Mutations in a minibinder designed against the Actinomycetes tail terminator

The target was the tail terminator from Actinomycetes, possibly a single domain of it.

Target sequence: MTFLPDVVEGLARLLDEHGVGTYRPDGVYAASETAITDTVMPEAPDRAIVLTAYPIDESAALTDTVLAVQVRTRAGPDPREVAALDDAVFAALHASGRLTLGTARITLIYRFSAGSLGADANGRQERTSNYRVRANRPHPHLD

Starting binder sequence: MSLEERFERAERLFRDILEKNPDKLLSSDIEDFKFIVSRYRDYEESGDESVYSEVEESVESLEVMVYYFLDNQ

Predicted structure:
């Protein structure tokens, strides 16, 4: 269970380090920030990056895991704004490898698909991008 | 290099990995490959230009996957 939270938190912190958004573990964001959150699209601020991860393949013998990570982005009513946010996420994540995110060692990240989700009830434009994240865990007793 | 040439090269390289070094691939790698091939072939057959960007992204994803495996040999 700590593996998925570590990967999500690690990706959130990586995006924050690259200036793509702001990750706050307490979940409280200023209106001017781009919020990075786990699973739940927040009511505010308007600009958000939501990470949802689940495993799609595992090898227990090799400790290899492939995760599907959905990155859902939202911004204002101009669709060019959310597209730019999605592109910033892509620039930070796509073709990345050899990263350590908490207990997880990431060997490959690539975007598998992307598309528009249209506007929400308040006219804010959303996109989804779906990544594959290849990772393994260092074994704590063998390191 | 045309999209067709990019796809054919990437497909050929993946199939070579599958034939010669299949233990480097997980089931999900193979399923992603099959999905991309199916998407490209549907596009090729339909000629539907409205999905070109989506297909091009799929081809790029295959390229990234393949070069990862080649670089880690």
């Amino acid at each position: 269970m700590t593996f998925l939270p570590d990967v999500v938190e690690g990706l959130a912190r990586l995006l924050d380090e690259h200036g793509v958004g702001t990750y706050r573990p307490d979940g409280v964001y200023a209106a001017s920030e781009t919020a990075i959150t786990d699973t739940v699209m927040p009511e505010a601020p308007d600009r958000a990056i939501v990470l949802t991860a689940y495993p799609i393949d595992e090898s227990a013998a090799l400790t290899d895991t492939v995760l599907a990570v959905q990155v859902r982005t939202r911004a204002g009513p101009d669709p060019r704004e959310v597209a730019a946010l999605d592109d910033a996420v892509f620039a930070a994540l796509h073709a990345s490898g050899r990263l350590t995110l908490g207990t997880a060692r990431i060997t490959l990240i690539y975007r598998f698909s992307a598309g528009s989700l249209g506007a929400d009830a308040n006219g804010r434009q959303e996109r989804t991008s779906n990544y594959r994240v290849r990772a393994n865990r260092p074994h704590p007793h063998l390191d | 290099m045309s999209l067709e040439e990019r796809f054919e090269r990437a497909e050929r390289l993946f199939r070579d990995i599958l034939e010669k070094n299949p233990d480097k691939l997980l089931s999900s790698d193979i399923e992603d490959f099959k999905f991309i091939v199916s998407r490209y072939r549907d596009y090729e057959e339909s000629g539907d230009e409205s999905v070109y960007s989506e297909v091009e992204e799929s081809v790029e994803s295959l390229e990234v996957m393949v070069y990862y495996f080649l670089d880690n040999q």

Nothing was tested in the laboratory, and all structures and effects on binding are a model's predictions.

Candidate 1 changed binder E to W at position 60 and F to D at position 69, and ranked about level with the starting design, which remained the baseline (the best design so far). In helix 3, E60 had only grazed target F90 and H94, whereas W60 packed against target R98, R105 and T107. D69 lost the packing of F69 on target R134. The binder also adopted a different pose, so this was not a simple exchange of contacts.

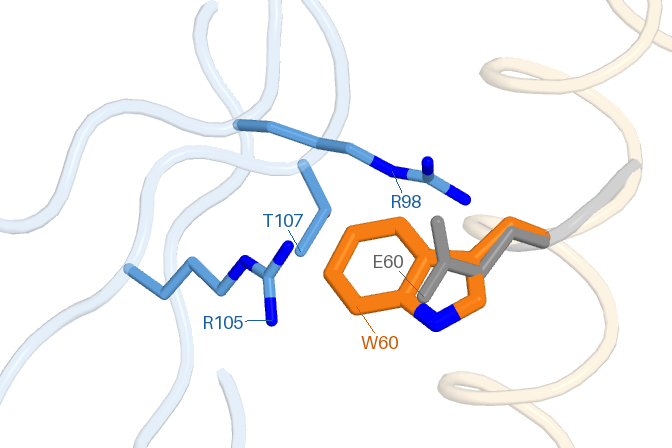
E to W at position 60 near target R98, R105 and T107, with the old binder laid onto the new pose (old side chain gray, new orange, target residues blue). Each close-up shows one of several predicted models, with close polar atoms joined by dashes; the description keeps to bonds found in a majority of the models.

Candidate 2, L to V at position 26, was predicted to leave binding about unchanged and was not kept. Both side chains packed against target D57, suggesting that a shorter aliphatic residue sufficed at this loop position.

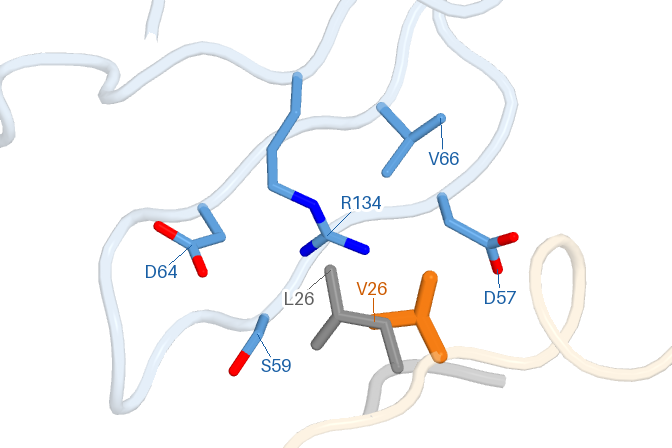
L to V at position 26, with target D57, S59, D64, V66 and R134.

Candidate 3 combined F to W at position 69 with N to Y at position 72 and was inferior by the score. In the baseline, F69 lay against target R134, while N72 had no stable contact. The mutant could not be placed reliably on the target. Added bulk at the end of helix 3 may have been responsible, but the two mutations could not be separated.

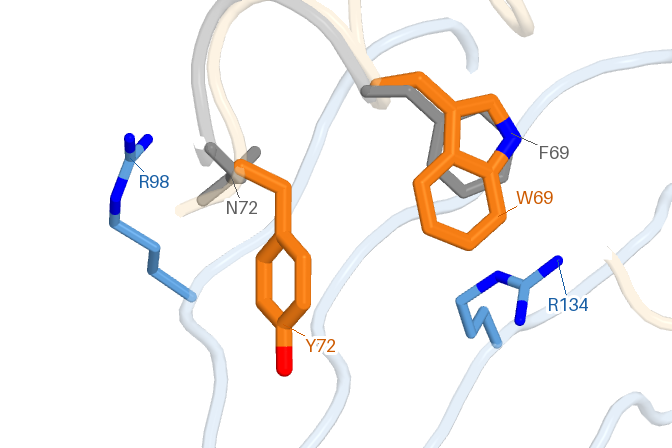
F to W at position 69 and N to Y at position 72, with target R98 and R134.

Candidate 4 carried D to W at position 32, E to Q at position 60 and Y to D at position 68. It ranked lower and yielded no dependable pose. D32, in helix 2, had formed a salt bridge with target R132, hydrogen-bonded to Y110 and packed on F112. Y68, in helix 3, had hydrogen-bonded to target T107 and packed on T107, L108 and R134. Losing the charge of one or the ring of the other seemed more likely to matter than altering the marginal E60.

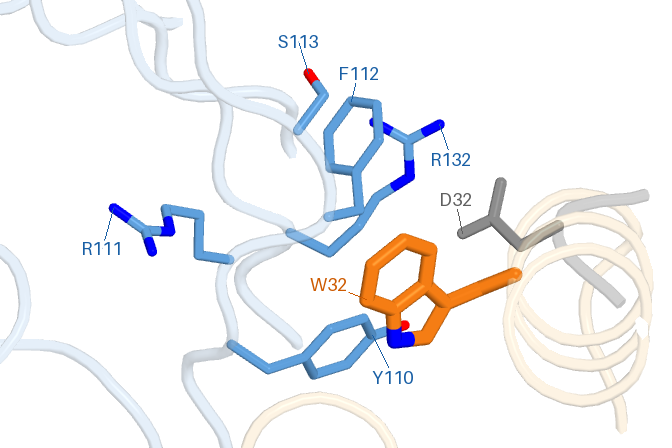
D to W at position 32, with target Y110, R111, F112, S113 and R132.

Candidate 5, with E to S at position 60 and S to A at position 61, was predicted to improve binding and became the baseline. S60 formed a hydrogen bond to target H94, which the longer glutamate had hardly reached. A61 still packed on target Y110 but gave up the serine's hydrogen bond to the R111 backbone, and binder S28 lost its packing on target I56. Small side chains appeared to suit this turn of helix 3, although neither mutation could be credited alone.

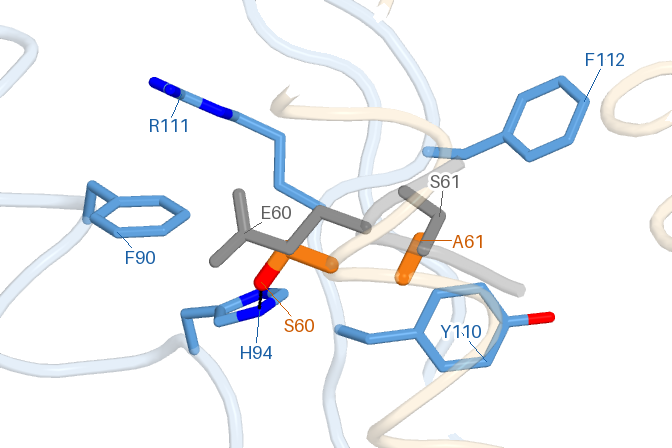
S to A at position 61 and E to S at position 60, with target F90, H94, Y110, R111 and F112.

Candidate 6 introduced D to S at position 29, E to A at position 57 and A to V at position 61, and ranked far lower. Its placement was uncertain. The mutations removed the acids that had formed salt bridges from D29 to target R134 and from E57 to target R111, and put a branched residue where alanine had met target Y110. Lost charge pairing, crowding or both could have accounted for the drop.

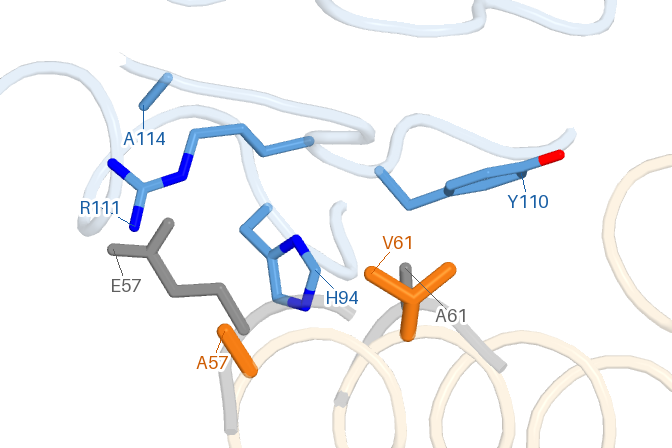
A to V at position 61 and E to A at position 57, with target H94, Y110, R111 and A114.

Candidate 7, S to E at position 28, was predicted to impair binding. The serine in helix 2 had packed against target D57 and engaged it through both backbone and side-chain hydrogen bonds. No reliable complex emerged with glutamate, plausibly because a longer, negatively charged side chain was poorly suited to sit beside an aspartate.

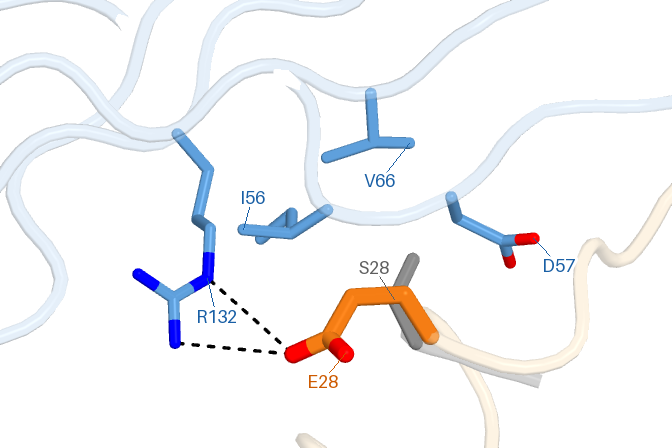
S to E at position 28, with target I56, D57, V66 and R132.

Candidate 8 paired L to A at position 26 with D to Y at position 32 and was far inferior by the score, with no well-defined pose. In this baseline, L26 packed on target D57, S59 and R134, which alanine would reach less easily. Tyrosine could not reproduce the salt bridge from D32 to target R132. As in candidate 4, an aromatic at position 32 accompanied a decline, but again alongside another change.

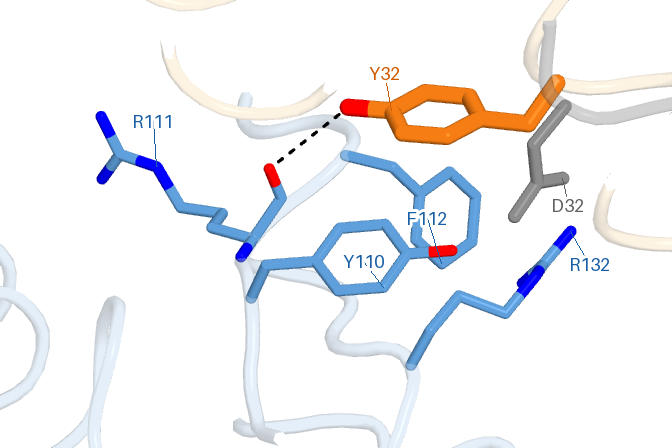
D to Y at position 32, with target Y110, R111, F112 and R132.

Candidate 9, E to M at position 54, ranked about the same as the baseline and was set aside. Neither residue at this helix 3 site made a lasting contact with the target, consistent with the neutral result.

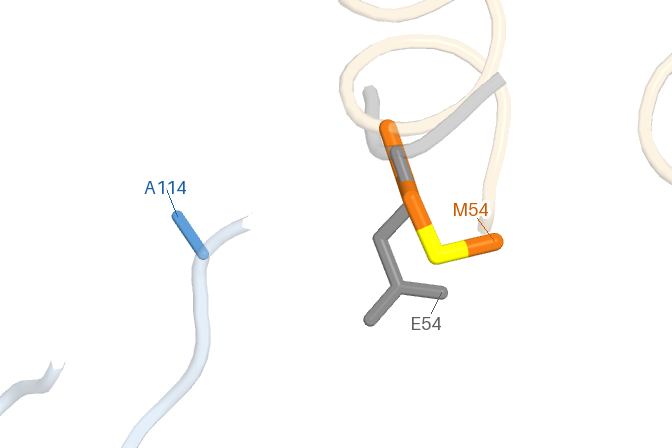
E to M at position 54, with target A114.

Candidate 10 changed S to G at position 28, S to D at position 60 and Y to E at position 68, and was predicted to impair binding greatly. The model found no convincing pose. Each replaced side chain had made a hydrogen bond, S28 to target D57, S60 to target H94 and Y68 to target T107. The ring that packed on target L108 and R134 was also gone, and glycine may have loosened helix 2. The individual costs were unresolved.

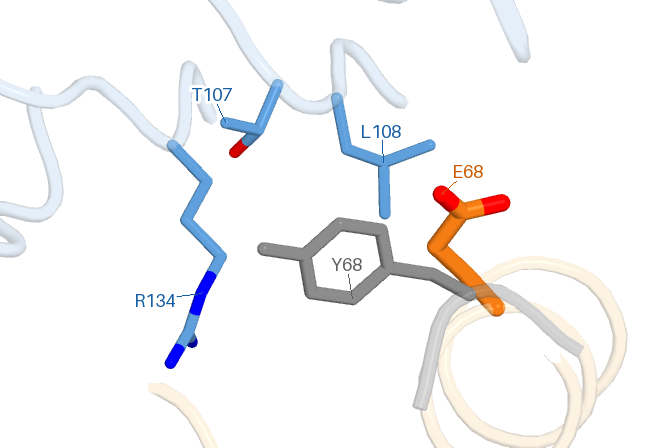
Y to E at position 68, with target T107, L108 and R134.

Candidate 11, F to V at position 35, was far superior by the score and was carried forward. Valine, in helix 2, packed on target F112 as phenylalanine had. Elsewhere, binder L26 gained packing on target E58, and binder R39 gained a hydrogen bond to the F112 backbone. The smaller hydrophobic side chain may have let the helix settle more favorably against the target strand.

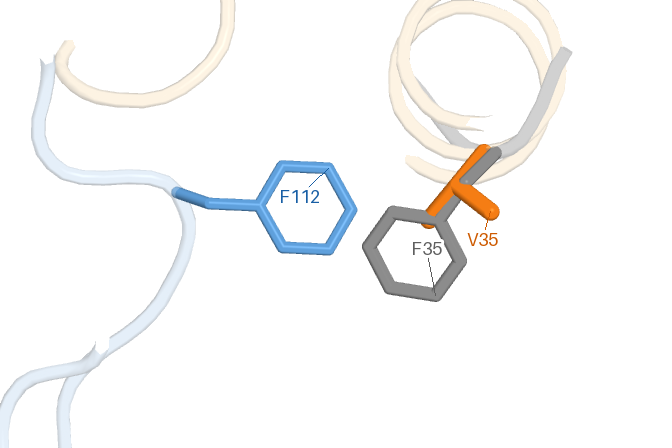
F to V at position 35, with target F112.

Candidate 12, D to E at position 23, had essentially no predicted effect on binding and was not retained. The mutation preserved the charge of a loop residue that made no consistent target contact in either form.

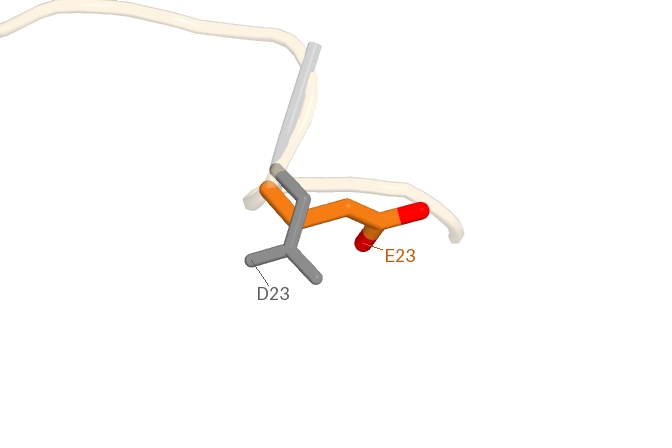
D to E at position 23, with no target residue close enough to be drawn.

With E to Y at position 57 and A to I at position 61, candidate 13 ranked far lower. Y57 traded the salt bridge with target R111 for packing on F90, H94 and R111 and a hydrogen bond to the R111 backbone. I61 stayed on target Y110. However, binder L26 lost its packing on target E58, D32 its packing on target R132, and R39 its bond to the target F112 backbone. The larger residues may have pushed the binder out of its earlier fit, offsetting the new local contacts.

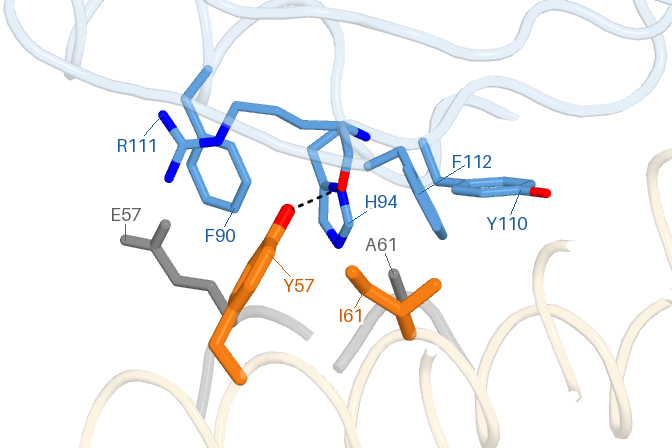
E to Y at position 57 and A to I at position 61, with target F90, H94, Y110, R111 and F112.

Candidate 14 comprised K to L at position 24, S to L at position 58 and D to E at position 71, and was inferior by the score. In the loop, L24 made a backbone hydrogen bond to target R134, which K24 had only skirted. In helix 3, where neither original residue had a stable contact, L58 brushed target F112 and E71 formed a salt bridge with target R98. Binder R39 lost its bond to the target F112 backbone, but overall the contacts did not clearly explain the decline.

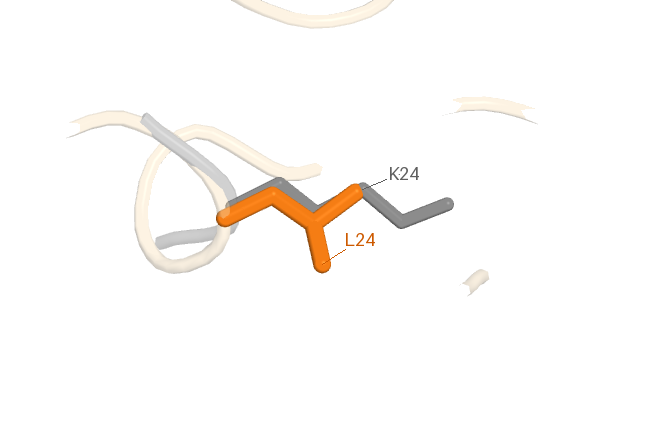
K to L at position 24, with no target residue close enough to be drawn.

Candidate 15, F to L at position 69, was predicted to impair binding severely. Phenylalanine had packed on target R134, whereas leucine scarcely reached it. Binder L26 also lost its packing on target E58 and S59, and binder V64 on target H94. A flat ring can lie along an arginine, and in this pose it may have helped seat the wider interface.

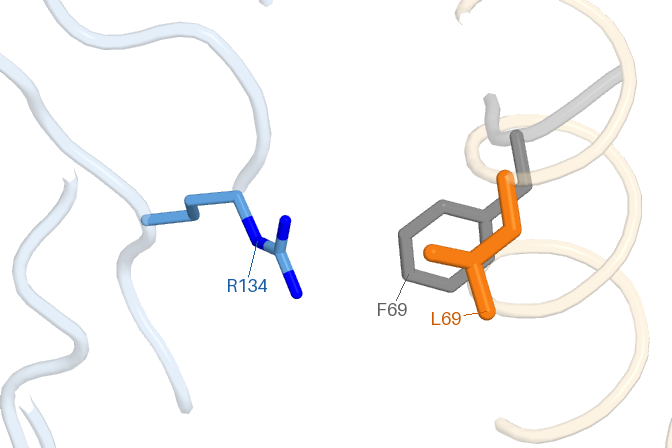
F to L at position 69, with target R134.

Candidate 16 combined K to L at position 24, E to I at position 57 and S to L at position 58. It ranked higher and replaced the baseline. I57 exchanged the salt bridge with target R111 for packing along R111, F112, S113 and A114, and L58 now packed on F112, while position 24 stayed at the fringe of target R134. Binder V64 gained packing on target L108, although L26 lost target E58 and S59, and D32 lost its packing on target R132. Both leucines had appeared in candidate 14, which pointed to I57, perhaps acting with L58, as a hydrophobic cover for this strand. The absence of the position 71 mutation may also have mattered.

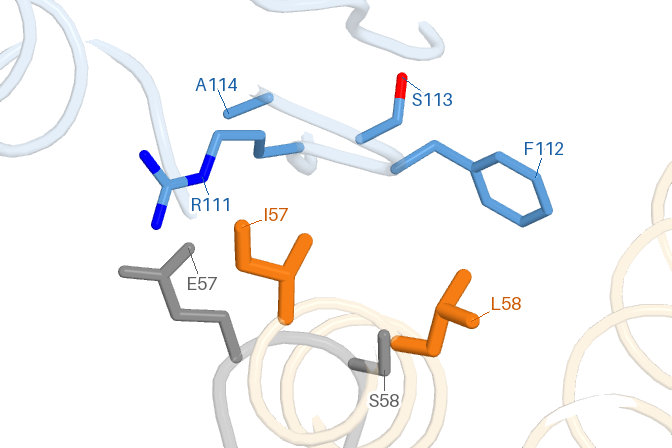
E to I at position 57 and S to L at position 58, with target R111, F112, S113 and A114.

Candidate 17, with E to S at position 54 and F to L at position 69, was far inferior by the score. Position 54 still had no stable target contact, and L69 again made only slight contact with target R134, although binder A61 gained packing on target F112. In light of candidate 15, loss of the phenylalanine was the likelier cause.

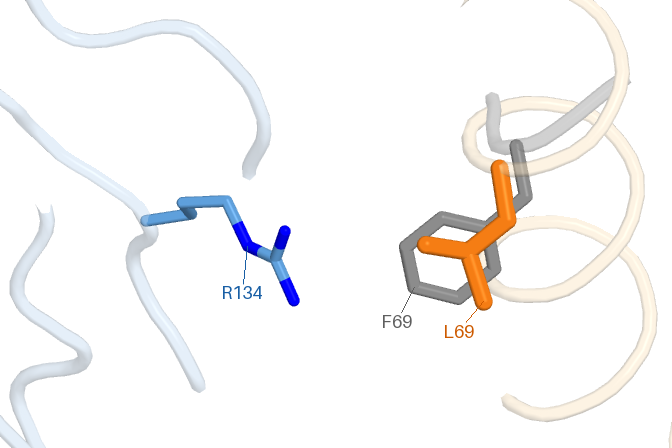
F to L at position 69, with target R134.

Candidate 18 carried S to K at position 27, I to L at position 30 and V to A at position 66. It was predicted to improve binding and became the baseline. K27 kept the serine's backbone hydrogen bond to target D57, and positions 30 and 66 had no lasting target contact before or after. Binder L26 regained packing on target S59 and D32 on target R132, while V64 lost target L108. A positive charge near target D57 and E58, or better helix formation, could have helped, but the contacts did not identify a cause.

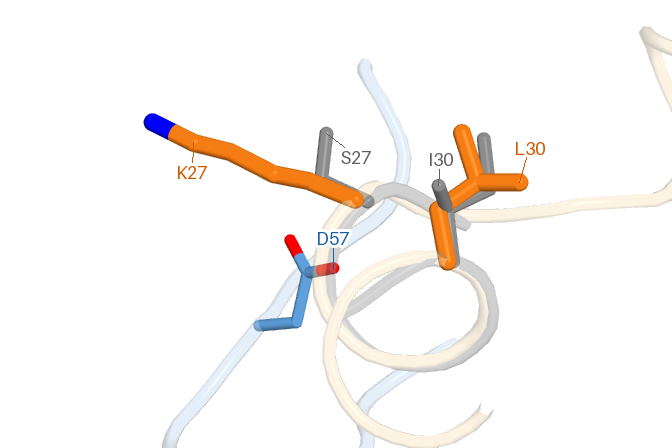
S to K at position 27 and I to L at position 30, with target D57.

Candidate 19 changed L to I at position 25, I to V at position 36 and F to L at position 69, and ranked lower. Loop position 25 remained without a stable contact, and V36 packed on target F112 as isoleucine had. Binder A61 gained packing on target F112 and V64 on target L108, while L26 lost target S59. Leucine at position 69 again accompanied a decline, but here even phenylalanine only grazed target R134, so that contact did not explain the result.

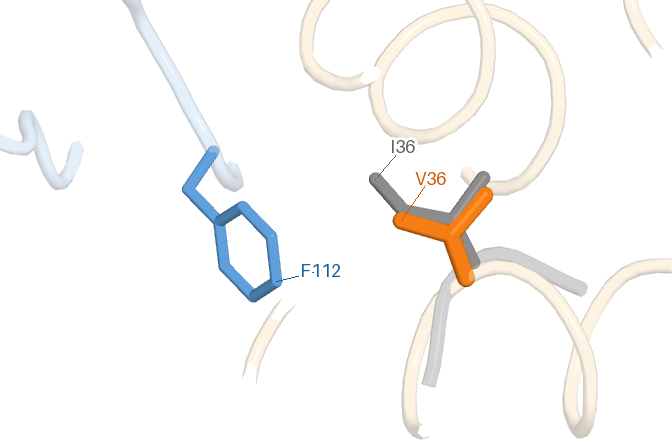
I to V at position 36, with target F112.

The best design was candidate 18, which also retained the mutations of candidates 5, 11 and 16. It ranked far higher than the starting design, and its interface was predicted with confidence.

Final binder sequence: MSLEERFERAERLFRDILEKNPDLLLKSDLEDFKVIVSRYRDYEESGDESVYSEVEILVSALEVMAYYFLDNQ

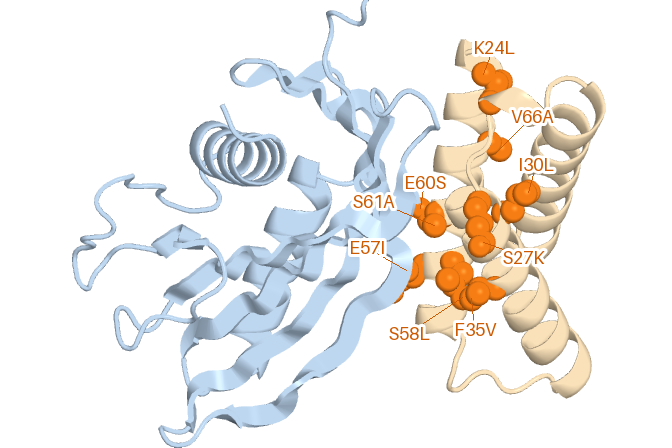
The final complex, with the target in pale blue, the binder in pale orange and the side chains that differ from the start as orange spheres.

Overall, the predictions favored aliphatic binder residues around target Y110 to A114: V35, I36, I57, L58, A61, V64 and M65. Valine rather than phenylalanine at position 35 gave the clearest single gain. Around this patch they favored a small hydroxyl residue at position 28 for target D57, aspartates at 29 and 32 for target R134 and R132, serine at 60 for target H94, and tyrosine at 68 for target T107, L108 and R134. Leucine or valine suited position 26, phenylalanine was preferred at 69, and positions 23 and 54 each tolerated a substitution.

The predictions most clearly disfavored glutamate at position 28 and leucine at 69. Aromatics at 32, residues bulkier than alanine or serine at 61 and acids at 68 also appeared best avoided, although each was tested only together with other mutations.